The target is a tetratricopeptide repeat protein from Balneolaceae.

Target sequence: MFNQDYIMKQIRQLTQVLNRILVQVMKLKKSGSPTEIVNFTNEKLKETLDTDIDELSSIIDSKGPAYLKKEKNFNNENLNILADIFYELAESCFEQSTTHQQSLKLYSQSLQIYEFIEADEKIYSIDRNVKITKIKDVLE

Starting minibinder sequence: MSLKEKVFKRLEELLKKYDPEVKRDEQDGYAFFYPPNDLRYKILAGQDEDGNFYALLRGRLFESEGKSIEEWLQEVVEAFKKAIQ

Folding the sequences together gives this model.
Amino acid sequence: MFNQDYIMKQIRQLTQVLNRILVQVMKLKKSGSPTEIVNFTNEKLKETLDTDIDELSSIIDSKGPAYLKKEKNFNNENLNILADIFYELAESCFEQSTTHQQSLKLYSQSLQIYEFIEADEKIYSIDRNVKITKIKDVLE
Amino acid sequence: MSLKEKVFKRLEELLKKYDPEVKRDEQDGYAFFYPPNDLRYKILAGQDEDGNFYALLRGRLFESEGKSIEEWLQEVVEAFKKAIQ
Repeated sequence: MFNQDYIMKQIRQLTQVLNRILVQVMKLKKSGSPTEIVNFTNEKLKETLDTDIDELSSIIDSKGPAYLKKEKNFNNENLNILADIFYELAESCFEQSTTHQQSLKLYSQSLQIYEFIEADEKIYSIDRNVKITKIKDVLE
Repeated sequence: MSLKEKVFKRLEELLKKYDPEVKRDEQDGYAFFYPPNDLRYKILAGQDEDGNFYALLRGRLFESEGKSIEEWLQEVVEAFKKAIQ
């Protein structure tokens, strides 16, 4: 069906955009400051998706990850990439006092997304559960 | 054919040994490799400003910095092979 082809194209485009952001974040973590990495991420989210971390965070807090899936073309794979981005940002922000609170928020939101995916799919992922365990250790 | 194109073509050939239906799509200087049966094993590959190759597979970043292109290719392909098992 034409509408399904359009939707699948949008989902694939989102996958490519999110993966590119994740790659660049992971490369910047090797040499960049937490603030630089967060600013870069917001820049790319605005350029490519007309959004930013705060908007996505607000949606997750108020409506949950399911809203992104239902209304914003985030299938579970794209939600997983978003959670990976938040996870990598949280790691970069964790050790500095000026960004530590942002780190805890990003970890919490990454956790919310990962747990949503696991509940929605009812499929165990080793890679996802390693990150879930680490986040829970960090948050307690 | 440029080095980048040769490397992406070689990666496609190697991936197809384990999943012959893998598709390659190139956009904006990136290559995206799609295993059509399971997008969880997709690979995004590129070349950075220093000429090093990278690949993202399931949240792991594989970089060619400090190794030969063939060593990098084998690492990515081995990870792909293990992932689809």

Every structure and effect described here is a computed prediction of how the two chains meet, not a measurement.

## Variant 1: R58Q + L61R

R58Q + L61R is predicted to bind far worse than the starting design. Binder R58 originally forms a salt bridge with target D127, while binder L61, on strand 5, rests against target V23 and M26. The variant has no reliable modelled pose. Putting a charge against that hydrophobic patch is plausibly costly, but either mutation could be responsible.

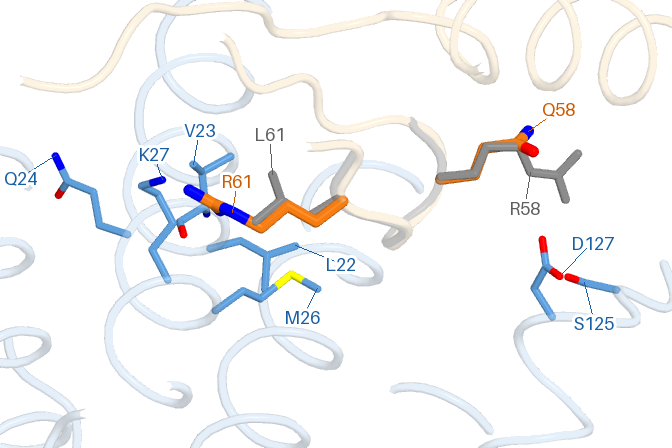
L61R and R58Q, laid onto the earlier design's pose near target V23, M26 and D127, with old side chains gray, new ones orange and target residues blue. Each close-up shows one of several predicted models, with close polar atoms joined by dashes; the discussion ignores those that don't recur across predictions.

## Variant 2: Q27M + R58K

With Q27M + R58K, predicted affinity is essentially unchanged. Lysine keeps the positive charge at binder position 58, and with it the salt bridge to target D127. Binder position 27 only grazes target Q16 as either glutamine or methionine. The starting design remains the working design.

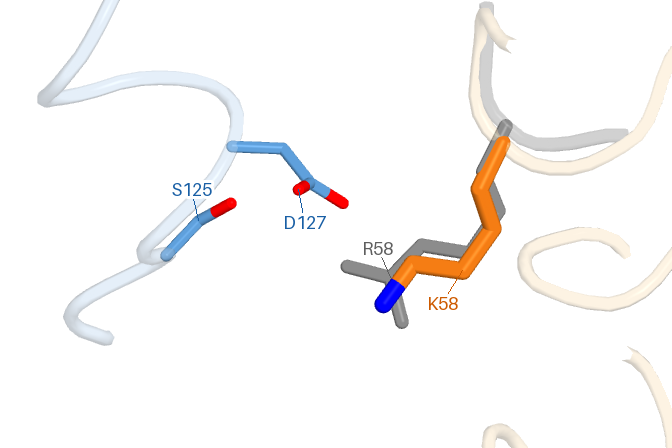
R58K beside target S125 and D127.

## Variant 3: K42Q

K42Q is predicted to boost binding greatly, and becomes the working design. The binder's loop lysine lay against target T15 and formed a salt bridge with E77; glutamine only brushes T15, Q16 and N19.

Other contacts shift. Binder Y30 gains a hydrogen bond to target Q24, and binder F32 and L39 settle against target R20 and R12, although F32 leaves target N19 and L61 leaves target V23. A neutral side chain may let the binder seat better on this arginine-bearing helix, outweighing the lost salt bridge.

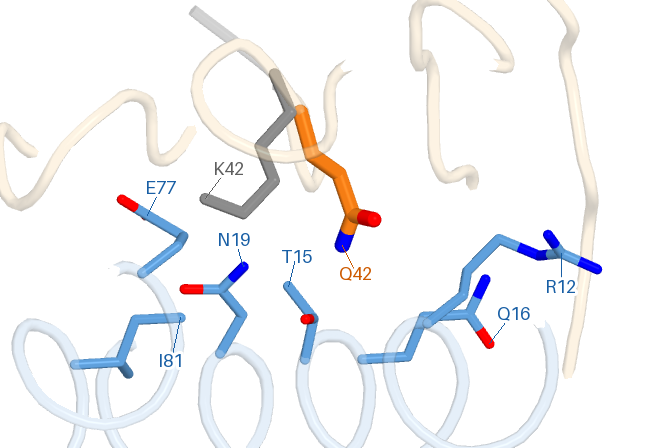
K42Q among target T15, Q16, N19 and E77.

## Variant 4: L61F

L61F scores far below the working design and is dropped. Phenylalanine contacts target M26 just as leucine does, but binder E63 loses its salt bridge to target K27, while binder E65 gains one to target K30. The larger, rigid ring may displace this strand, which suggests that hydrophobicity alone is not enough at position 61.

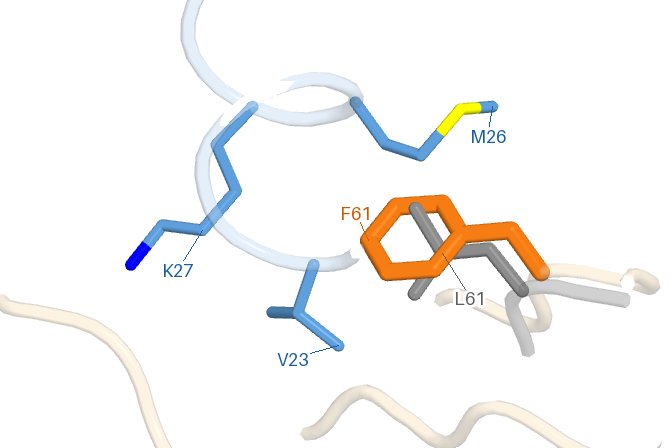
L61F beside target V23, M26 and K27.

## Variant 5: D25V

D25V leaves predicted binding about the same and is not kept. On binder strand 1, both aspartate and valine make only glancing contact with target Q16. These short side chains probably reach too little of the target to matter.

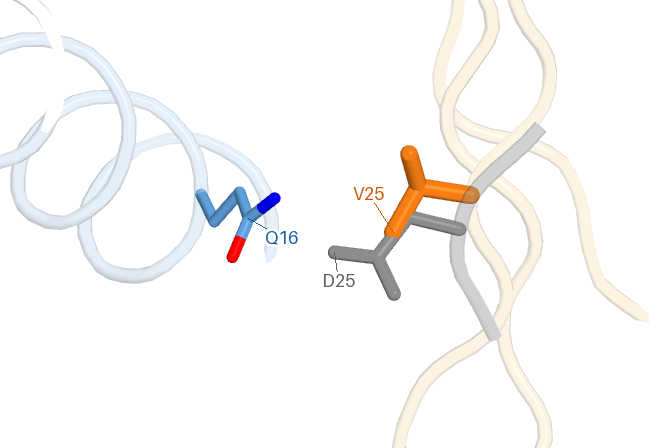
D25V near target Q16.

## Variant 6: L39A + G59T

Predicted affinity is much lower for L39A + G59T. Binder L39 lies against target R12, whereas alanine loses that contact and just skims E77. Binder G59 sits close to target L22, M26, D84 and K131; threonine there presses on D84 and hydrogen bonds to D127. Binder Y30 and Y54 also lose contact with target Q24 and K27, respectively. Lost leucine packing, crowding at the glycine, or both could explain the drop.

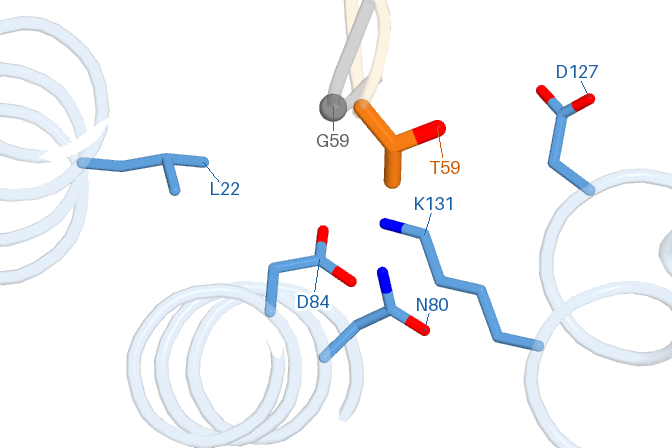
G59T among target L22, D84, D127 and K131.

## Variant 7: R58Q

R58Q alone scores level with the working design, which stays as it is. By now binder R58 lies only loosely near target S125 and D127, and glutamine remains just within reach of D127. The charge appears dispensable here. This points toward L61R as the problem in variant 1, although R58 had a salt bridge to lose in that background.

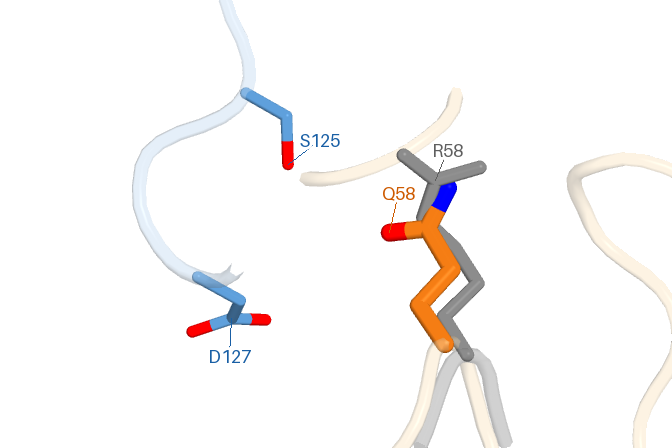
R58Q near target S125 and D127.

## Variant 8: E63H

E63H is predicted to diminish binding. The glutamate on binder strand 5 forms salt bridges with target K27 and K30, while histidine makes no lasting contact. Shorter and mostly uncharged, histidine is likely a poor partner for these lysines.

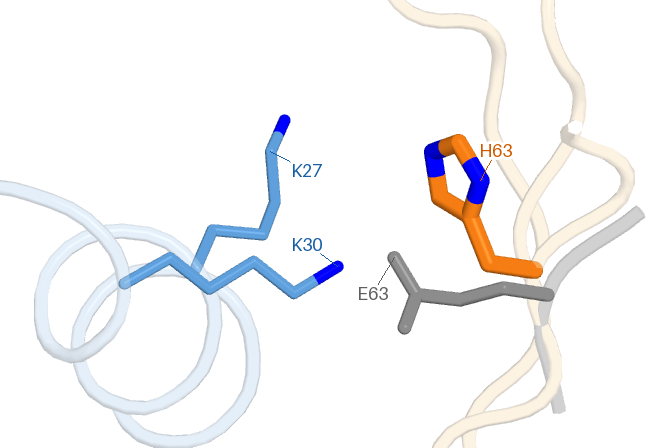
E63H beside target K27 and K30.

## Variant 9: L56T + R58Q

L56T + R58Q is predicted to bind worse than the working design. Binder L56, on strand 4, spans target N19, L22 and V23, but threonine reaches only V23. Since R58Q alone is neutral in this same background, the loss probably comes from the smaller, more polar threonine covering less of the hydrophobic patch.

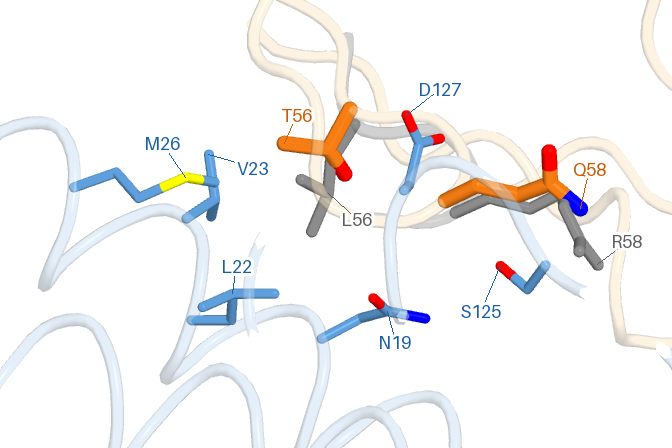
L56T and R58Q with target N19, L22, V23 and D127.

## Variant 10: K23V + P35I

Predicted affinity is higher with K23V + P35I, and both mutations enter the working design. Neither binder position, 23 on strand 1 or 35 in a loop, holds a steady contact with the target before or after. Binder L61 regains target V23, while binder Y30, F32 and Y54 lose their respective contacts with target Q24, R20 and K27.

These contacts do not explain the gain. Valine favors strands and replacing proline frees the backbone, so an effect on the binder's own fold is possible.

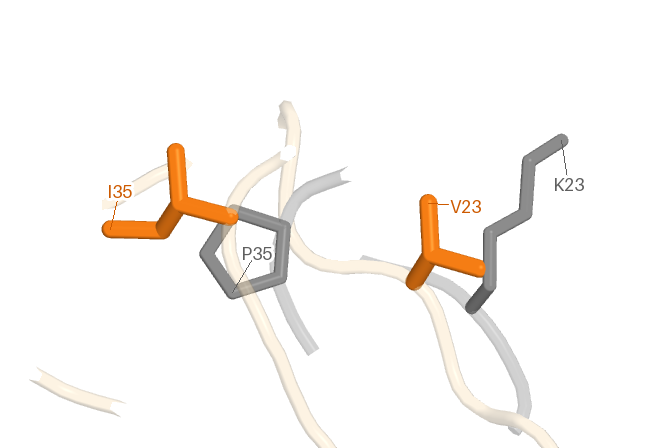
K23V and P35I, with no target residue close enough to be drawn.

## Variant 11: G46N

G46N makes no clear difference to predicted binding and is not carried forward. Neither residue at this site on binder strand 3 engages the target consistently. Binder Y30 and Y54 recover their contacts with target Q24 and K27 as L61 loses target V23. Such peripheral contacts can evidently trade places with little net effect.

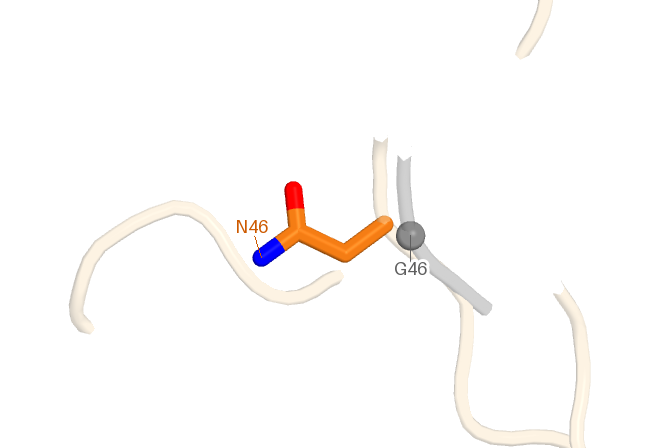
G46N, with no target residue close enough to be drawn.

## Variant 12: R60K + L61A

R60K + L61A scores far below the working design, and its pose is too uncertain to interpret. Binder R60 has no stable target contact to lose, whereas L61 covers target V23 and M26. Shrinking the leucine is the likelier cause, though it is not tested alone. Together with the arginine and phenylalanine results, this suggests that position 61 needs both leucine's hydrophobicity and its shape.

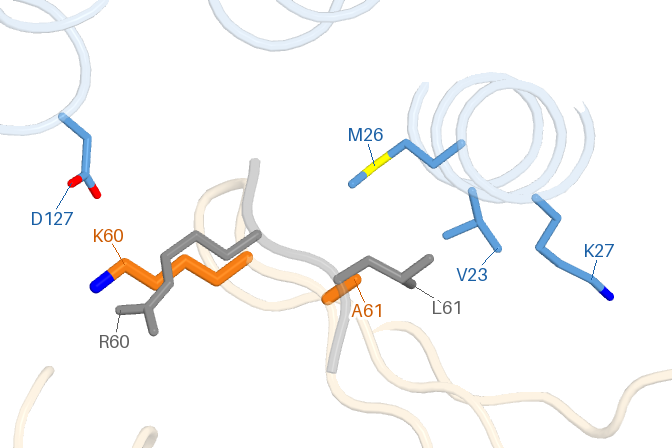
L61A and R60K with target V23, M26, K27 and D127.

## Variant 13: Y30E + G59Q

Y30E + G59Q is predicted to diminish binding sharply. On binder strand 2, tyrosine packing against target R20 gives way to a glutamate salt bridge with the same residue. Glutamine at binder position 59 pushes against target L22 and D84 and hydrogen bonds to E77. Binder R58 loses the salt bridge to target D127 that it has in the current working design. The new polar contacts may not repay the lost aromatic surface or the added bulk in the loop.

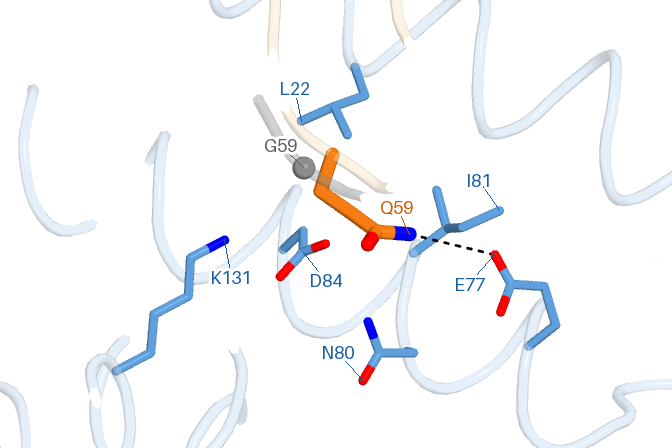
G59Q among target L22, E77, D84 and K131.

## Variant 14: L39I + G59V

For L39I + G59V, predicted affinity is far lower, and no dependable pose emerges. Isoleucine changes the shape of the binder side chain lying on target R12, and valine adds bulk where binder G59 approaches target M26, D84 and K131.

Each replacement of G59 has now accompanied a large drop. The loop may need glycine's small size or backbone freedom, although a second mutation is present every time.

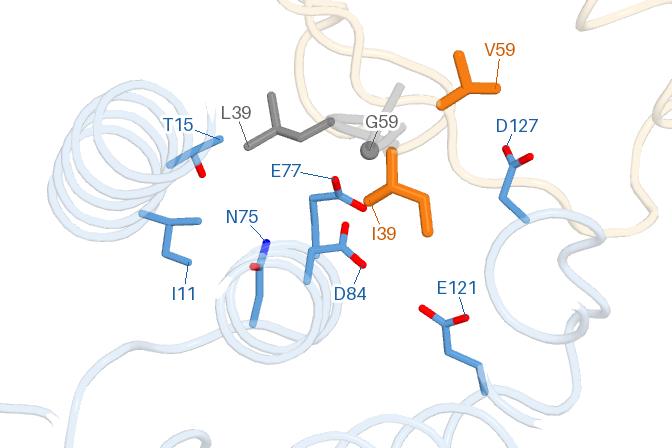
L39I and G59V, laid onto the earlier design's pose near target I11, T15, E77 and D84.

## Variant 15: L44D

L44D is predicted to bind worse than the working design. Leucine on binder strand 3 lies across target N19 and R20; aspartate keeps only N19, and binder D28 loses its salt bridge to R20. An acid near an arginine might seem attractive, but this site appears to favor nonpolar packing along the arginine's side chain.

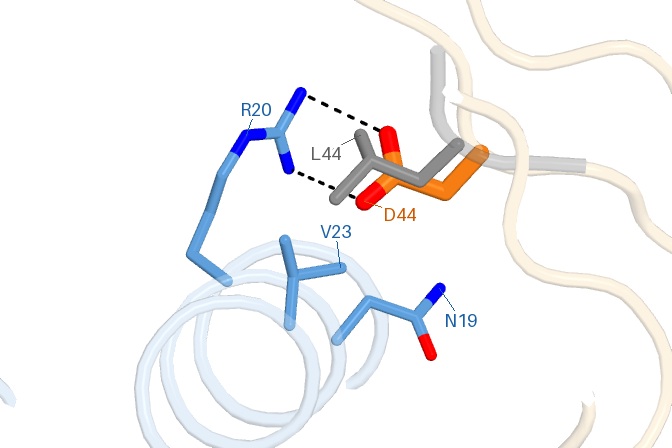
L44D beside target N19, R20 and V23.

## Variant 16: D28L + Y34N

D28L + Y34N scores below the working design. Leucine cannot maintain binder D28's salt bridge with target R20, and asparagine only grazes target R12, where the ring of Y34 had rested. Binder E21 picks up a salt bridge to R12, and binder Y30 and F32 add contacts with R20, but these apparently fall short of compensating. Either mutation may contribute.

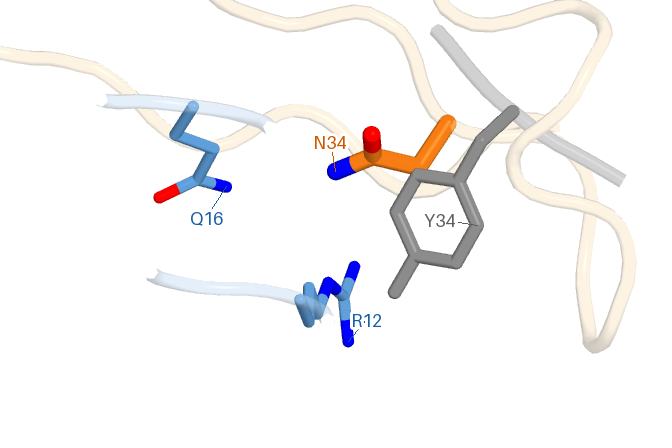
Y34N near target R12 and Q16.

## Variant 17: D25E + Q42M

D25E + Q42M is predicted to boost binding and becomes the working design. Binder D25 scarcely reaches target Q16, but the longer glutamate hydrogen bonds to it and forms a salt bridge with target R12. Binder Q42, which by now lies on target T15 and hydrogen bonds to N19 and E77, gives way to a methionine nestled against T15 and Q16.

Binder Q27, Y30 and F32 also gain contacts with target Q16, Q24 and R20, respectively, while L61 loses target V23. Extra reach at 25 and nonpolar packing at 42 are both plausible benefits, and the pair cannot be separated.

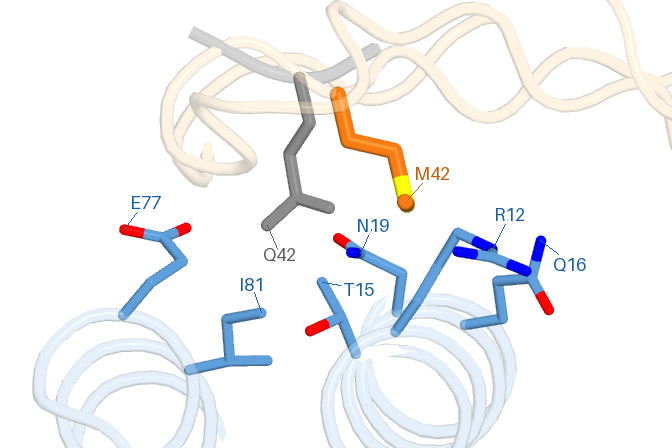
Q42M among target T15, Q16, N19 and E77.

## What the target favors

The best design carries K23V + D25E + P35I + K42M. It has a confidently modelled interface and is predicted to bind far better than the start.

Final sequence: MSLKEKVFKRLEELLKKYDPEVVREEQDGYAFFYIPNDLRYMILAGQDEDGNFYALLRGRLFESEGKSIEEWLQEVVEAFKKAIQ

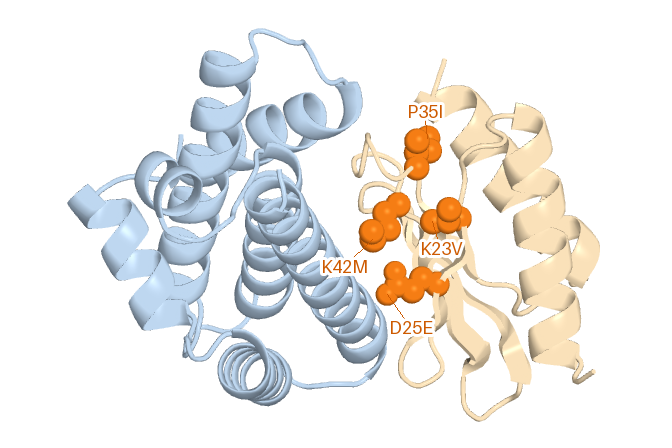
The whole final complex, with the target pale blue, the binder pale orange and side chains that differ from the start as orange spheres.

The predictions favor a binder that lays hydrophobic side chains along the target helix running from I11 to K30. Binder leucines 44, 56 and 61 cover target N19, R20, L22, V23 and M26. Binder Y30, F32, Y34 and L39 lie against the long side chains of target R12, Q16 and R20, though their individual contributions are untested. Position 42 does better with a neutral residue, glutamine or methionine, than with lysine.

Around this core, the modelled interface pairs acids with the target's positive charges: binder E25 with R12, D28 with R20, D48 with K27, and E63 with K27 and K30. The case for E63 is the most direct.

The predictions argue against short polar residues at binder positions 44 and 56, changing the size or charge of L61, removing the acid at 63 and, less certainly, placing any side chain at G59. They favor keeping the close packing intact over trading it for additional polar contacts.